Student: What surface does this nanobody cover on its target, a Leifsonia protein containing a siderophore-interacting protein C-terminal domain?

Target: MPAHFLLVGDETDLPVLQPLVSRLPVDAYGQIYLEVRDGMDAMIWPVPPGIQVTWLVRGDRHAARGDLAMRAVAAWIDEWMPEAMGEEQAPFVMWLGCRGNTRADAVFGDLGARIESRRAHPGAA

Starting nanobody: QVQLVESGGGLVQAGGSLRLSCAASGRTLSDYTVGWFRQAQGKEREFVATIRWSTGITYYTNSVKGRFTISRDDATNTVYLQMNSLKPEDTAIYYCAAMKVDDNLYGEVFFFMDYWGQGTQVTVSS

Predicted complex (target, then binder):
Amino acid sequence: MPAHFLLVGDETDLPVLQPLVSRLPVDAYGQIYLEVRDGMDAMIWPVPPGIQVTWLVRGDRHAARGDLAMRAVAAWIDEWMPEAMGEEQAPFVMWLGCRGNTRADAVFGDLGARIESRRAHPGAA
Amino acid sequence: QVQLVESGGGLVQAGGSLRLSCAASGRTLSDYTVGWFRQAQGKEREFVATIRWSTGITYYTNSVKGRFTISRDDATNTVYLQMNSLKPEDTAIYYCAAMKVDDNLYGEVFFFMDYWGQGTQVTVSS
């Protein structure tokens, strides 16, 4: 069963994200959200056909780093979390960056914890 | 460079126990998450258990909870999987794998494991 991937980062995450993207299985599907300053969205990222790359361009200098990514993930949660938390679910894999934005850290931390709790159990004997 | 070598597999009757070992060489595992994965014939490789070396935090797939225990030994750079109450459905090749800790990564992490052992066969007869 193909896995659903959600990879999220800002420009400071690109050096880590690029190698991860190159390792995606050919049948991977899902979303990559990349929040960047204007002009950086011209990069080419080879991805499997089921992966959509969305560039979130900060054109207005008032947007804090991570805010656009956090909003994209919030919309993703509304769309996909009912399915992700269902009983017969595809594997989900997430890389959630944009560290240092307090609101993004809170949203992404909660999302990560919820995904972890569905399939694995803490080390109770 | 990390090299992983599994041992301890074999044939066992249902209800029995086995202990798998995974000896690591090349570097210490202090910055790693180490896990056991298994693949039955004709099936996809699946997560069994992981341990984050530095914290000792463990996770298990539902089908092995309460029967399997993952542990580590710093002195020997070795990870163990104690398998109790074995069922025929546990028959598989068991693989040890390791990845450098990435606190941003969640879910089915076997897609990003950096190092894999060659596997050890576990066969549970009815």

Tutor: Counting sequentially along each chain, the binder's CDR3 runs along the target strand from Phe92 to Leu96, beside a helix bearing Glu116 and Arg119. It also covers a largely hydrophobic patch around the target's Phe5, Leu20 and Val93, while CDR2 meets the tail near His121. All structures and binding effects here are computed predictions, not measurements.

Student: The first trial is L105F. The binder's Leu105, in CDR3, rests against the target's Trp95. What happens?

Tutor: Predicted affinity increases, so this becomes the template, the best design so far and the basis for further replacements. Phe105 keeps Trp95 and also reaches the target's Leu20. The larger ring probably spans these two hydrophobic side chains better than leucine can.

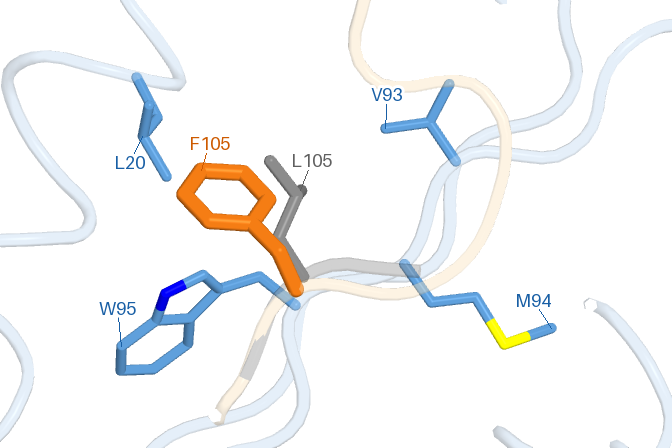
L105F beside target Leu20, Val93 and Trp95, with the old side chain gray, the new one orange and target residues blue. Dashes in these pictures mark polar contacts in a single prediction; the text follows the consensus of the predictions, so the two can differ.

Student: What about Y59N+G107R+E108D? Tyr59 in CDR2 leans on the target's Arg119. In CDR3, the Gly107 backbone hydrogen-bonds to target Glu116, while Glu108 touches Pro91, pairs backbones with Phe92 and forms a salt bridge with Arg119.

Tutor: This variant is far less likely to bind, by the model, and the template stays. No reliable pose emerges, so there are no new contacts to read. Arginine may be too bulky for the glycine's place, but the three replacements cannot be separated.

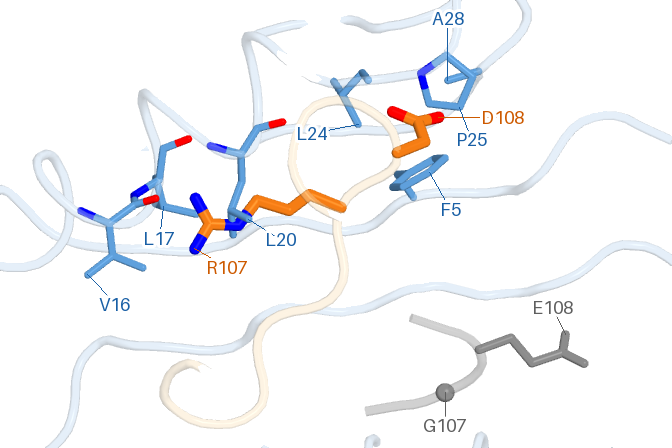
G107R and E108D, with the variant laid onto the earlier pose, near target Phe5, Leu20 and Leu24.

Student: Next is F112W. In CDR3, Phe112 lies against the target's Phe5, Leu20, Arg23 and Leu24, and its backbone hydrogen-bonds to Arg23.

Tutor: The modelled interaction gets stronger, and Trp112 joins Phe105 in the template. It keeps Phe5, Leu20 and Arg23, trades Leu24 for Val93, and hydrogen-bonds to the Leu20 backbone in place of the bond to Arg23. Tryptophan seems to suit this patch by combining a broad nonpolar face with a ring NH that can donate a hydrogen bond.

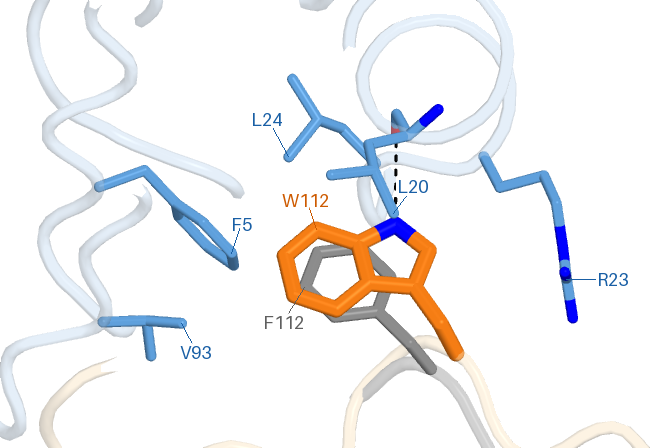
F112W among target Phe5, Leu20, Arg23, Leu24 and Val93.

Student: And F111W, next door? Phe111 covers the target's Ala3, Phe5, Pro25 and Val93.

Tutor: Predicted affinity is essentially unchanged, so the template keeps Phe111. Tryptophan touches the same four residues and gains no hydrogen bond. Phenylalanine apparently covers what is available already.

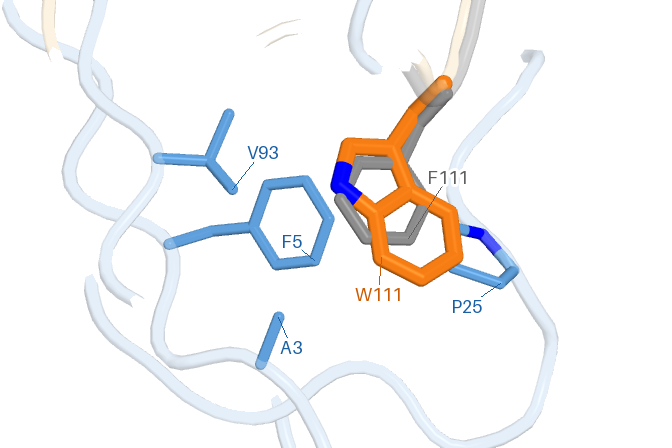
F111W with target Ala3, Phe5, Pro25 and Val93.

Student: In CDR2, the template's Gly56 makes a backbone hydrogen bond with the target's Gly123. What does G56S do?

Tutor: The predicted effect is neutral, and the replacement is not kept. Ser56 retains that bond and adds some packing on Gly123. A bond between backbones needs no particular side chain, which may explain the indifference.

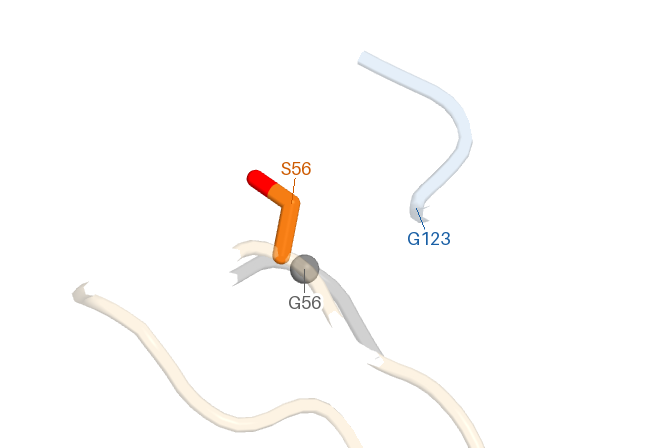
G56S next to target Gly123.

Student: Suppose it comes as part of G56S+T58A+G107S. Besides Gly56 bonding to the target's Gly123, Thr58 in CDR2 hydrogen-bonds to the His121 backbone, and Gly107 to Glu116.

Tutor: That combination is expected to reduce affinity sharply, and it is dropped. Ser56 has no stable contact, and Ala58 only grazes His121. Ser107 loses Glu116, instead touching the target's Val93 and bonding through its backbone to Arg119. Since G56S alone is neutral, suspicion falls on the other two replacements or on the combination.

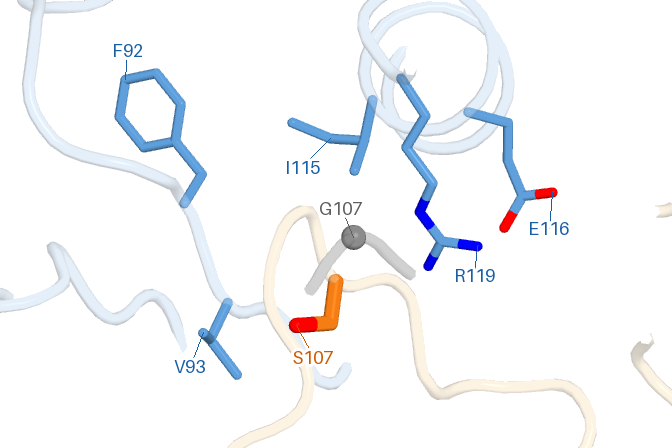
G107S amid target Val93, Glu116 and Arg119.

Student: How about V109F? This CDR3 valine only brushes the target's Val93.

Tutor: Predicted affinity decreases, so Val109 stays. The phenylalanine makes just glancing contact with the target's Met94 and Glu116. It seems to add bulk without finding a pocket, though the contacts do not clearly explain the loss.

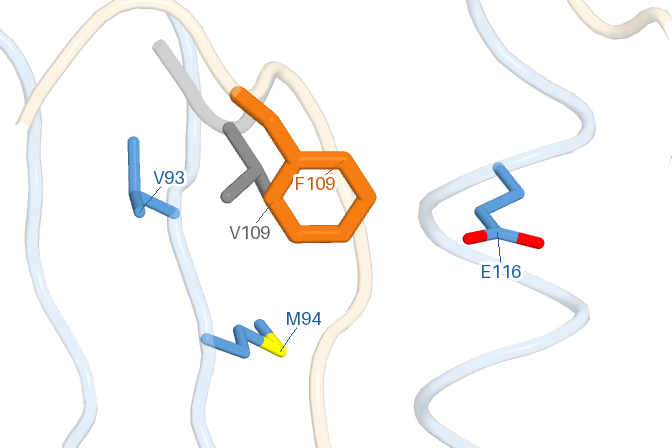
V109F near target Val93, Met94 and Glu116.

Student: Then I57T, in CDR2, where Ile57 sits against the target's Ala120.

Tutor: The modelled interaction is about as strong as before, and the template stands. Thr57 merely skims the target's Glu116, and the binder's Gly56 and Thr58 lose their hydrogen bonds to the tail. That suggests these CDR2 contacts contribute little.

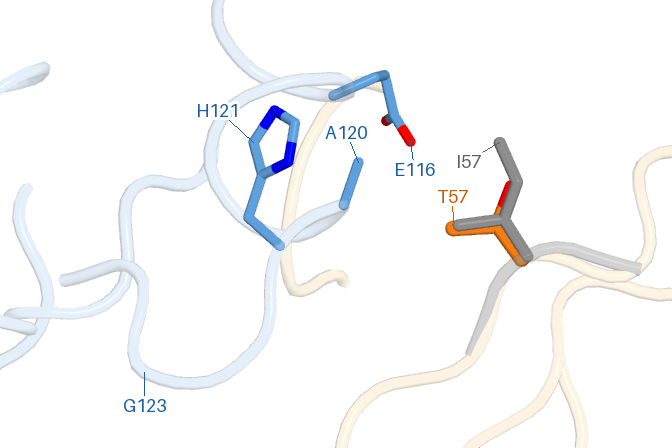
I57T with target Glu116, Ala120, His121 and Gly123.

Student: What of Y106T? Tyr106 in CDR3 pairs backbones with the target's Met94, packs against Leu96, Gly112 and Glu116, and hydrogen-bonds to Arg99.

Tutor: The predicted effect is negative, and Tyr106 is retained. Threonine keeps the backbone pairing, touches Met94 and Gly112, and hydrogen-bonds to Glu116, but it loses Leu96 and Arg99. The long aromatic side chain probably fills the space between the target's strand and helix in a way a short one cannot.

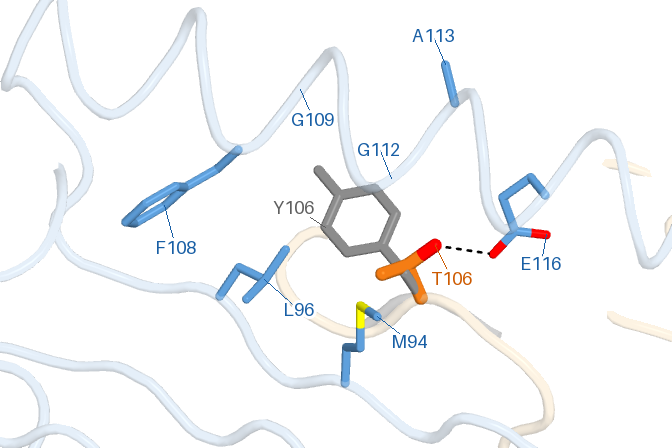
Y106T among target Met94, Leu96, Gly112 and Glu116.

Student: Back in CDR2, Thr58 hydrogen-bonds to the backbone of the target's His121. How does T58Y fare?

Tutor: It is about as likely to bind, by the model, so the template is unchanged. Tyr58 preserves the bond between backbones and lays its ring on the target's His121 and Ala124. Extra packing on a presumably flexible tail seems to be worth little.

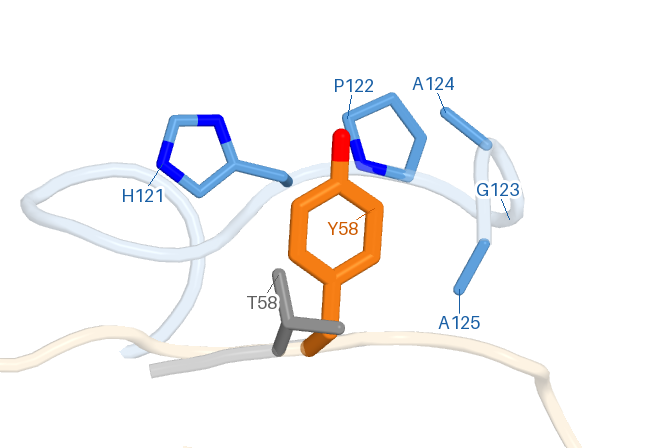
T58Y along the target tail from His121 to Ala125.

Student: Now D102N. Asp102 in CDR3 accepts a hydrogen bond from the target's Trp95.

Tutor: Predicted affinity holds steady, and Asp102 stays. Asparagine hardly touches Trp95, and the binder's Asn104 loses its contacts with target Arg99. Neither the charge at position 102 nor its hydrogen bond appears essential.

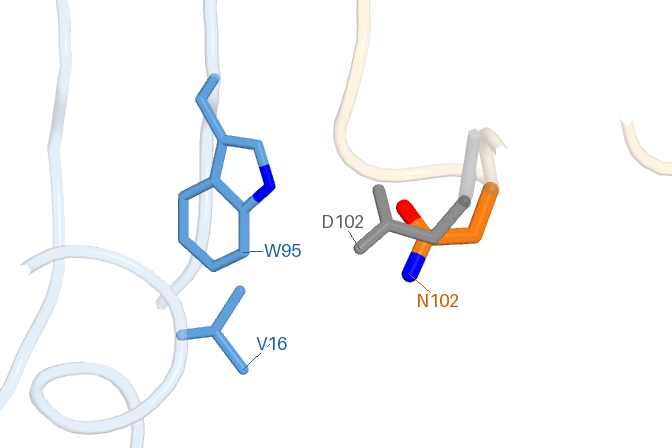
D102N beside target Val16 and Trp95.

Student: And D102W, replacing that same partner of the target's Trp95?

Tutor: The modelled interaction gets much weaker, so it is set aside. Trp102 makes only faint contact with the target's Leu20 and Trp95, and several CDR2 contacts disappear. Asparagine also gives up the hydrogen bond, without penalty, so the likelier cause is a large ring that fits poorly and shifts the binder.

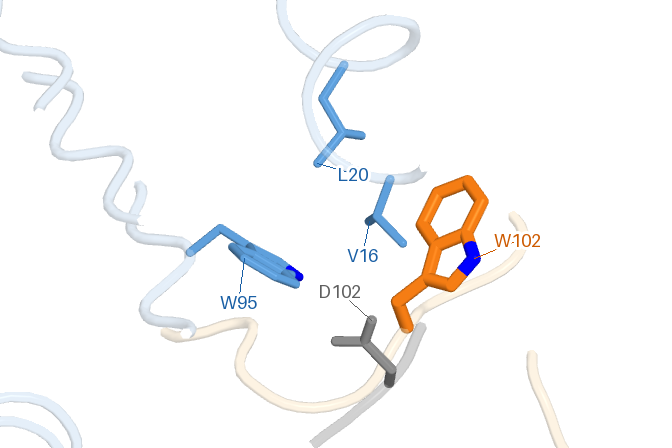
D102W near target Val16, Leu20 and Trp95.

Student: Consider N104E+Y106F+W112G, all in CDR3. Asn104 touches the target's Trp95, Leu96 and Arg99, hydrogen-bonding to the latter two. Tyr106 pairs with Met94, packs between strand and helix and bonds to Arg99. Trp112 covers the patch around Phe5 and Leu20.

Tutor: Predicted affinity decreases steeply, and the template remains. The model cannot place this variant with confidence. Glycine removes an entire hydrophobic anchor, a plausible cause, but the new charge at 104 and the missing hydroxyl at 106 could also contribute.

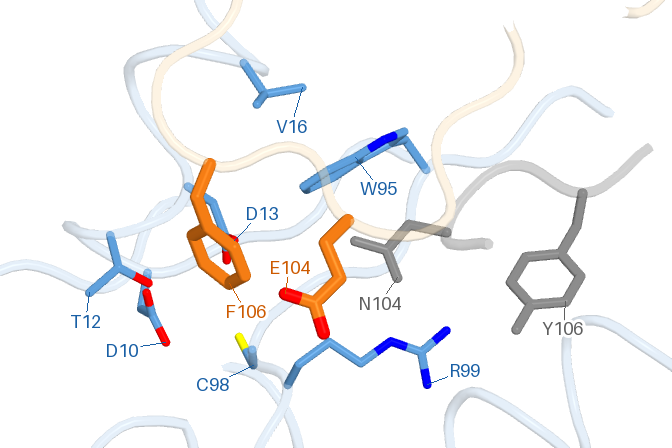
N104E and Y106F, with the variant laid onto the earlier pose, near target Asp13, Trp95 and Arg99.

Student: What happens with Y59P+F105N+Y106T? Tyr59 rests on the target's Arg119 and Ala120, Phe105 on Leu20 and Trp95, and Tyr106 on Leu96, Gly112 and Glu116.

Tutor: The predicted effect is strongly negative, with no dependable pose, and none of it carries forward. Y106T is already unfavorable alone. Losing the neighboring ring and constraining CDR2 with proline may deepen the loss, though their shares are unknown.

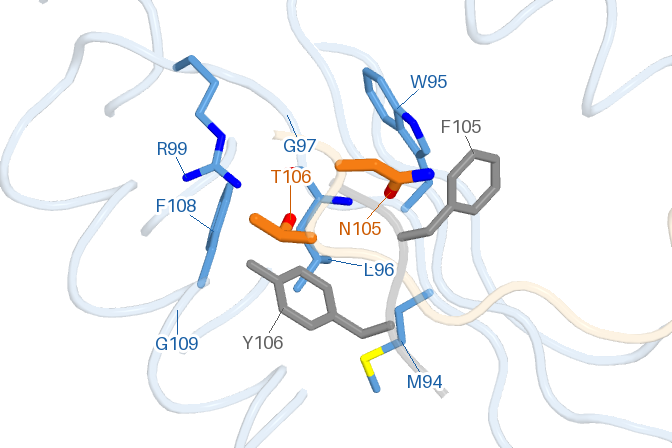
F105N and Y106T, with the variant laid onto the earlier pose, near target Met94, Trp95 and Leu96.

Student: G56N returns to the CDR2 glycine whose backbone bonds to the target's Gly123. What is the result?

Tutor: No real change in affinity is expected, and Gly56 stays. Like serine, asparagine keeps the backbone bond and packs on Gly123. The position appears to tolerate modest polar side chains without profiting from them.

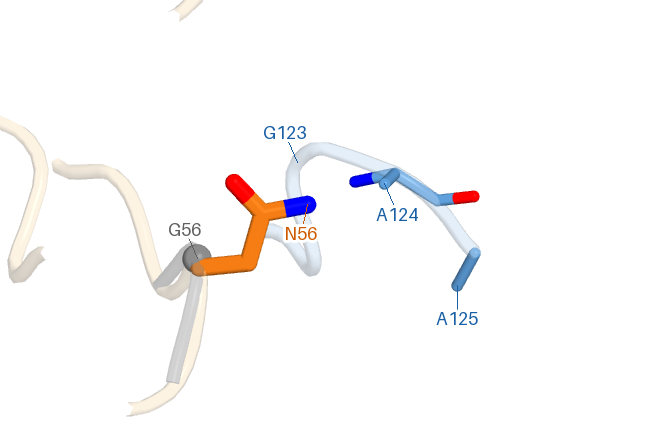
G56N beside target Gly123, Ala124 and Ala125.

Student: Take K100E+E108A+F110Y, in CDR3. Lys100 and Phe110 have no consistent target contact. Glu108 pairs backbones with the target's Phe92, touches Pro91 and forms the salt bridge with Arg119.

Tutor: Together they are expected to enhance affinity, and all three enter the template. Glu100 still makes no stable contact, Tyr110 grazes Pro91, and Ala108 keeps only the backbone pairing. The contacts do not explain the gain, and no single replacement can take the credit. The salt bridge does appear dispensable in this combination.

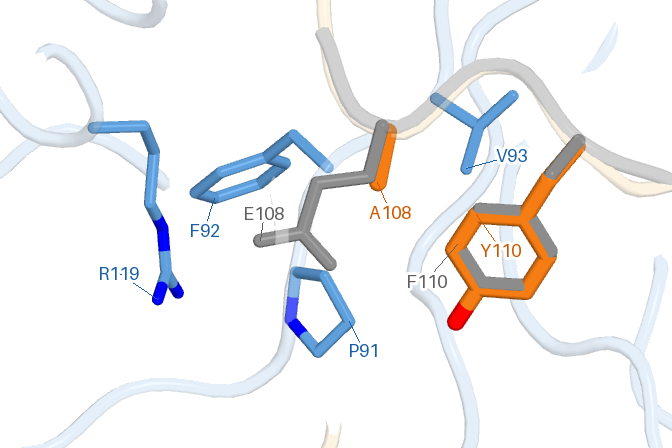
E108A and F110Y near target Pro91, Phe92, Val93 and Arg119.

Student: And G107P? The template's Gly107 still hydrogen-bonds through its backbone to the target's Glu116.

Tutor: It is expected to reduce affinity greatly, so Gly107 stays. Proline packs against the target's Ile115 and Arg119, but it has no backbone NH, and the bond to Glu116 is gone. The variants carrying serine or arginine here also fare badly, albeit with other replacements present. A tight spot that needs glycine's size or flexibility would fit all three.

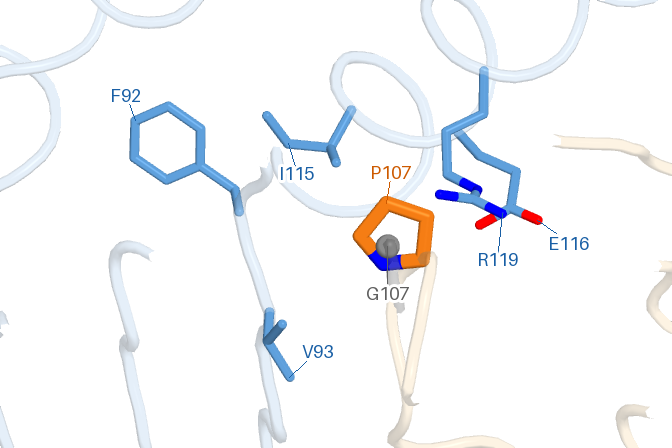
G107P amid target Ile115, Glu116 and Arg119.

Student: Which design comes out best overall?

Tutor: The one carrying K100E+L105F+E108A+F110Y+F112W. Its predicted affinity is far above that of the starting design, and its interface is modelled with confidence.

Final nanobody: QVQLVESGGGLVQAGGSLRLSCAASGRTLSDYTVGWFRQAQGKEREFVATIRWSTGITYYTNSVKGRFTISRDDATNTVYLQMNSLKPEDTAIYYCAAMEVDDNFYGAVYFWMDYWGQGTQVTVSS

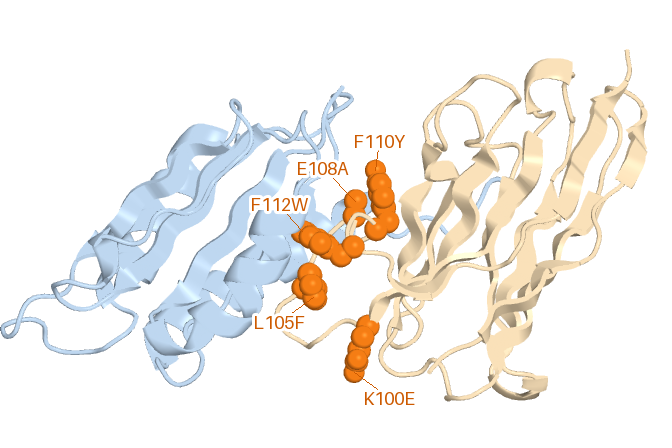
The whole final complex, with the target pale blue, the binder pale orange and side chains that differ from the start as orange spheres.

Student: So what does this target want from a binder?

Tutor: The predictions favor a CDR3 that pairs its backbone with the target's strand, through binder positions 104, 106 and 108, and anchors itself with aromatic side chains. Phe105 spans the target's Leu20 and Trp95, while Tyr106 lies between strand and helix. Position 111 covers the Phe5 and Pro25 patch equally well as phenylalanine or tryptophan, and position 112 prefers tryptophan, which adds a hydrogen bond to the Leu20 backbone.

The predictions also favor glycine at 107 and a compact residue, aspartate or asparagine, at 102. Single replacements at CDR2 positions 56 to 58 make little difference. What they advise against is a bulky ring at 102 or 109, proline at 107, and shrinking the aromatic anchors, most clearly Tyr106.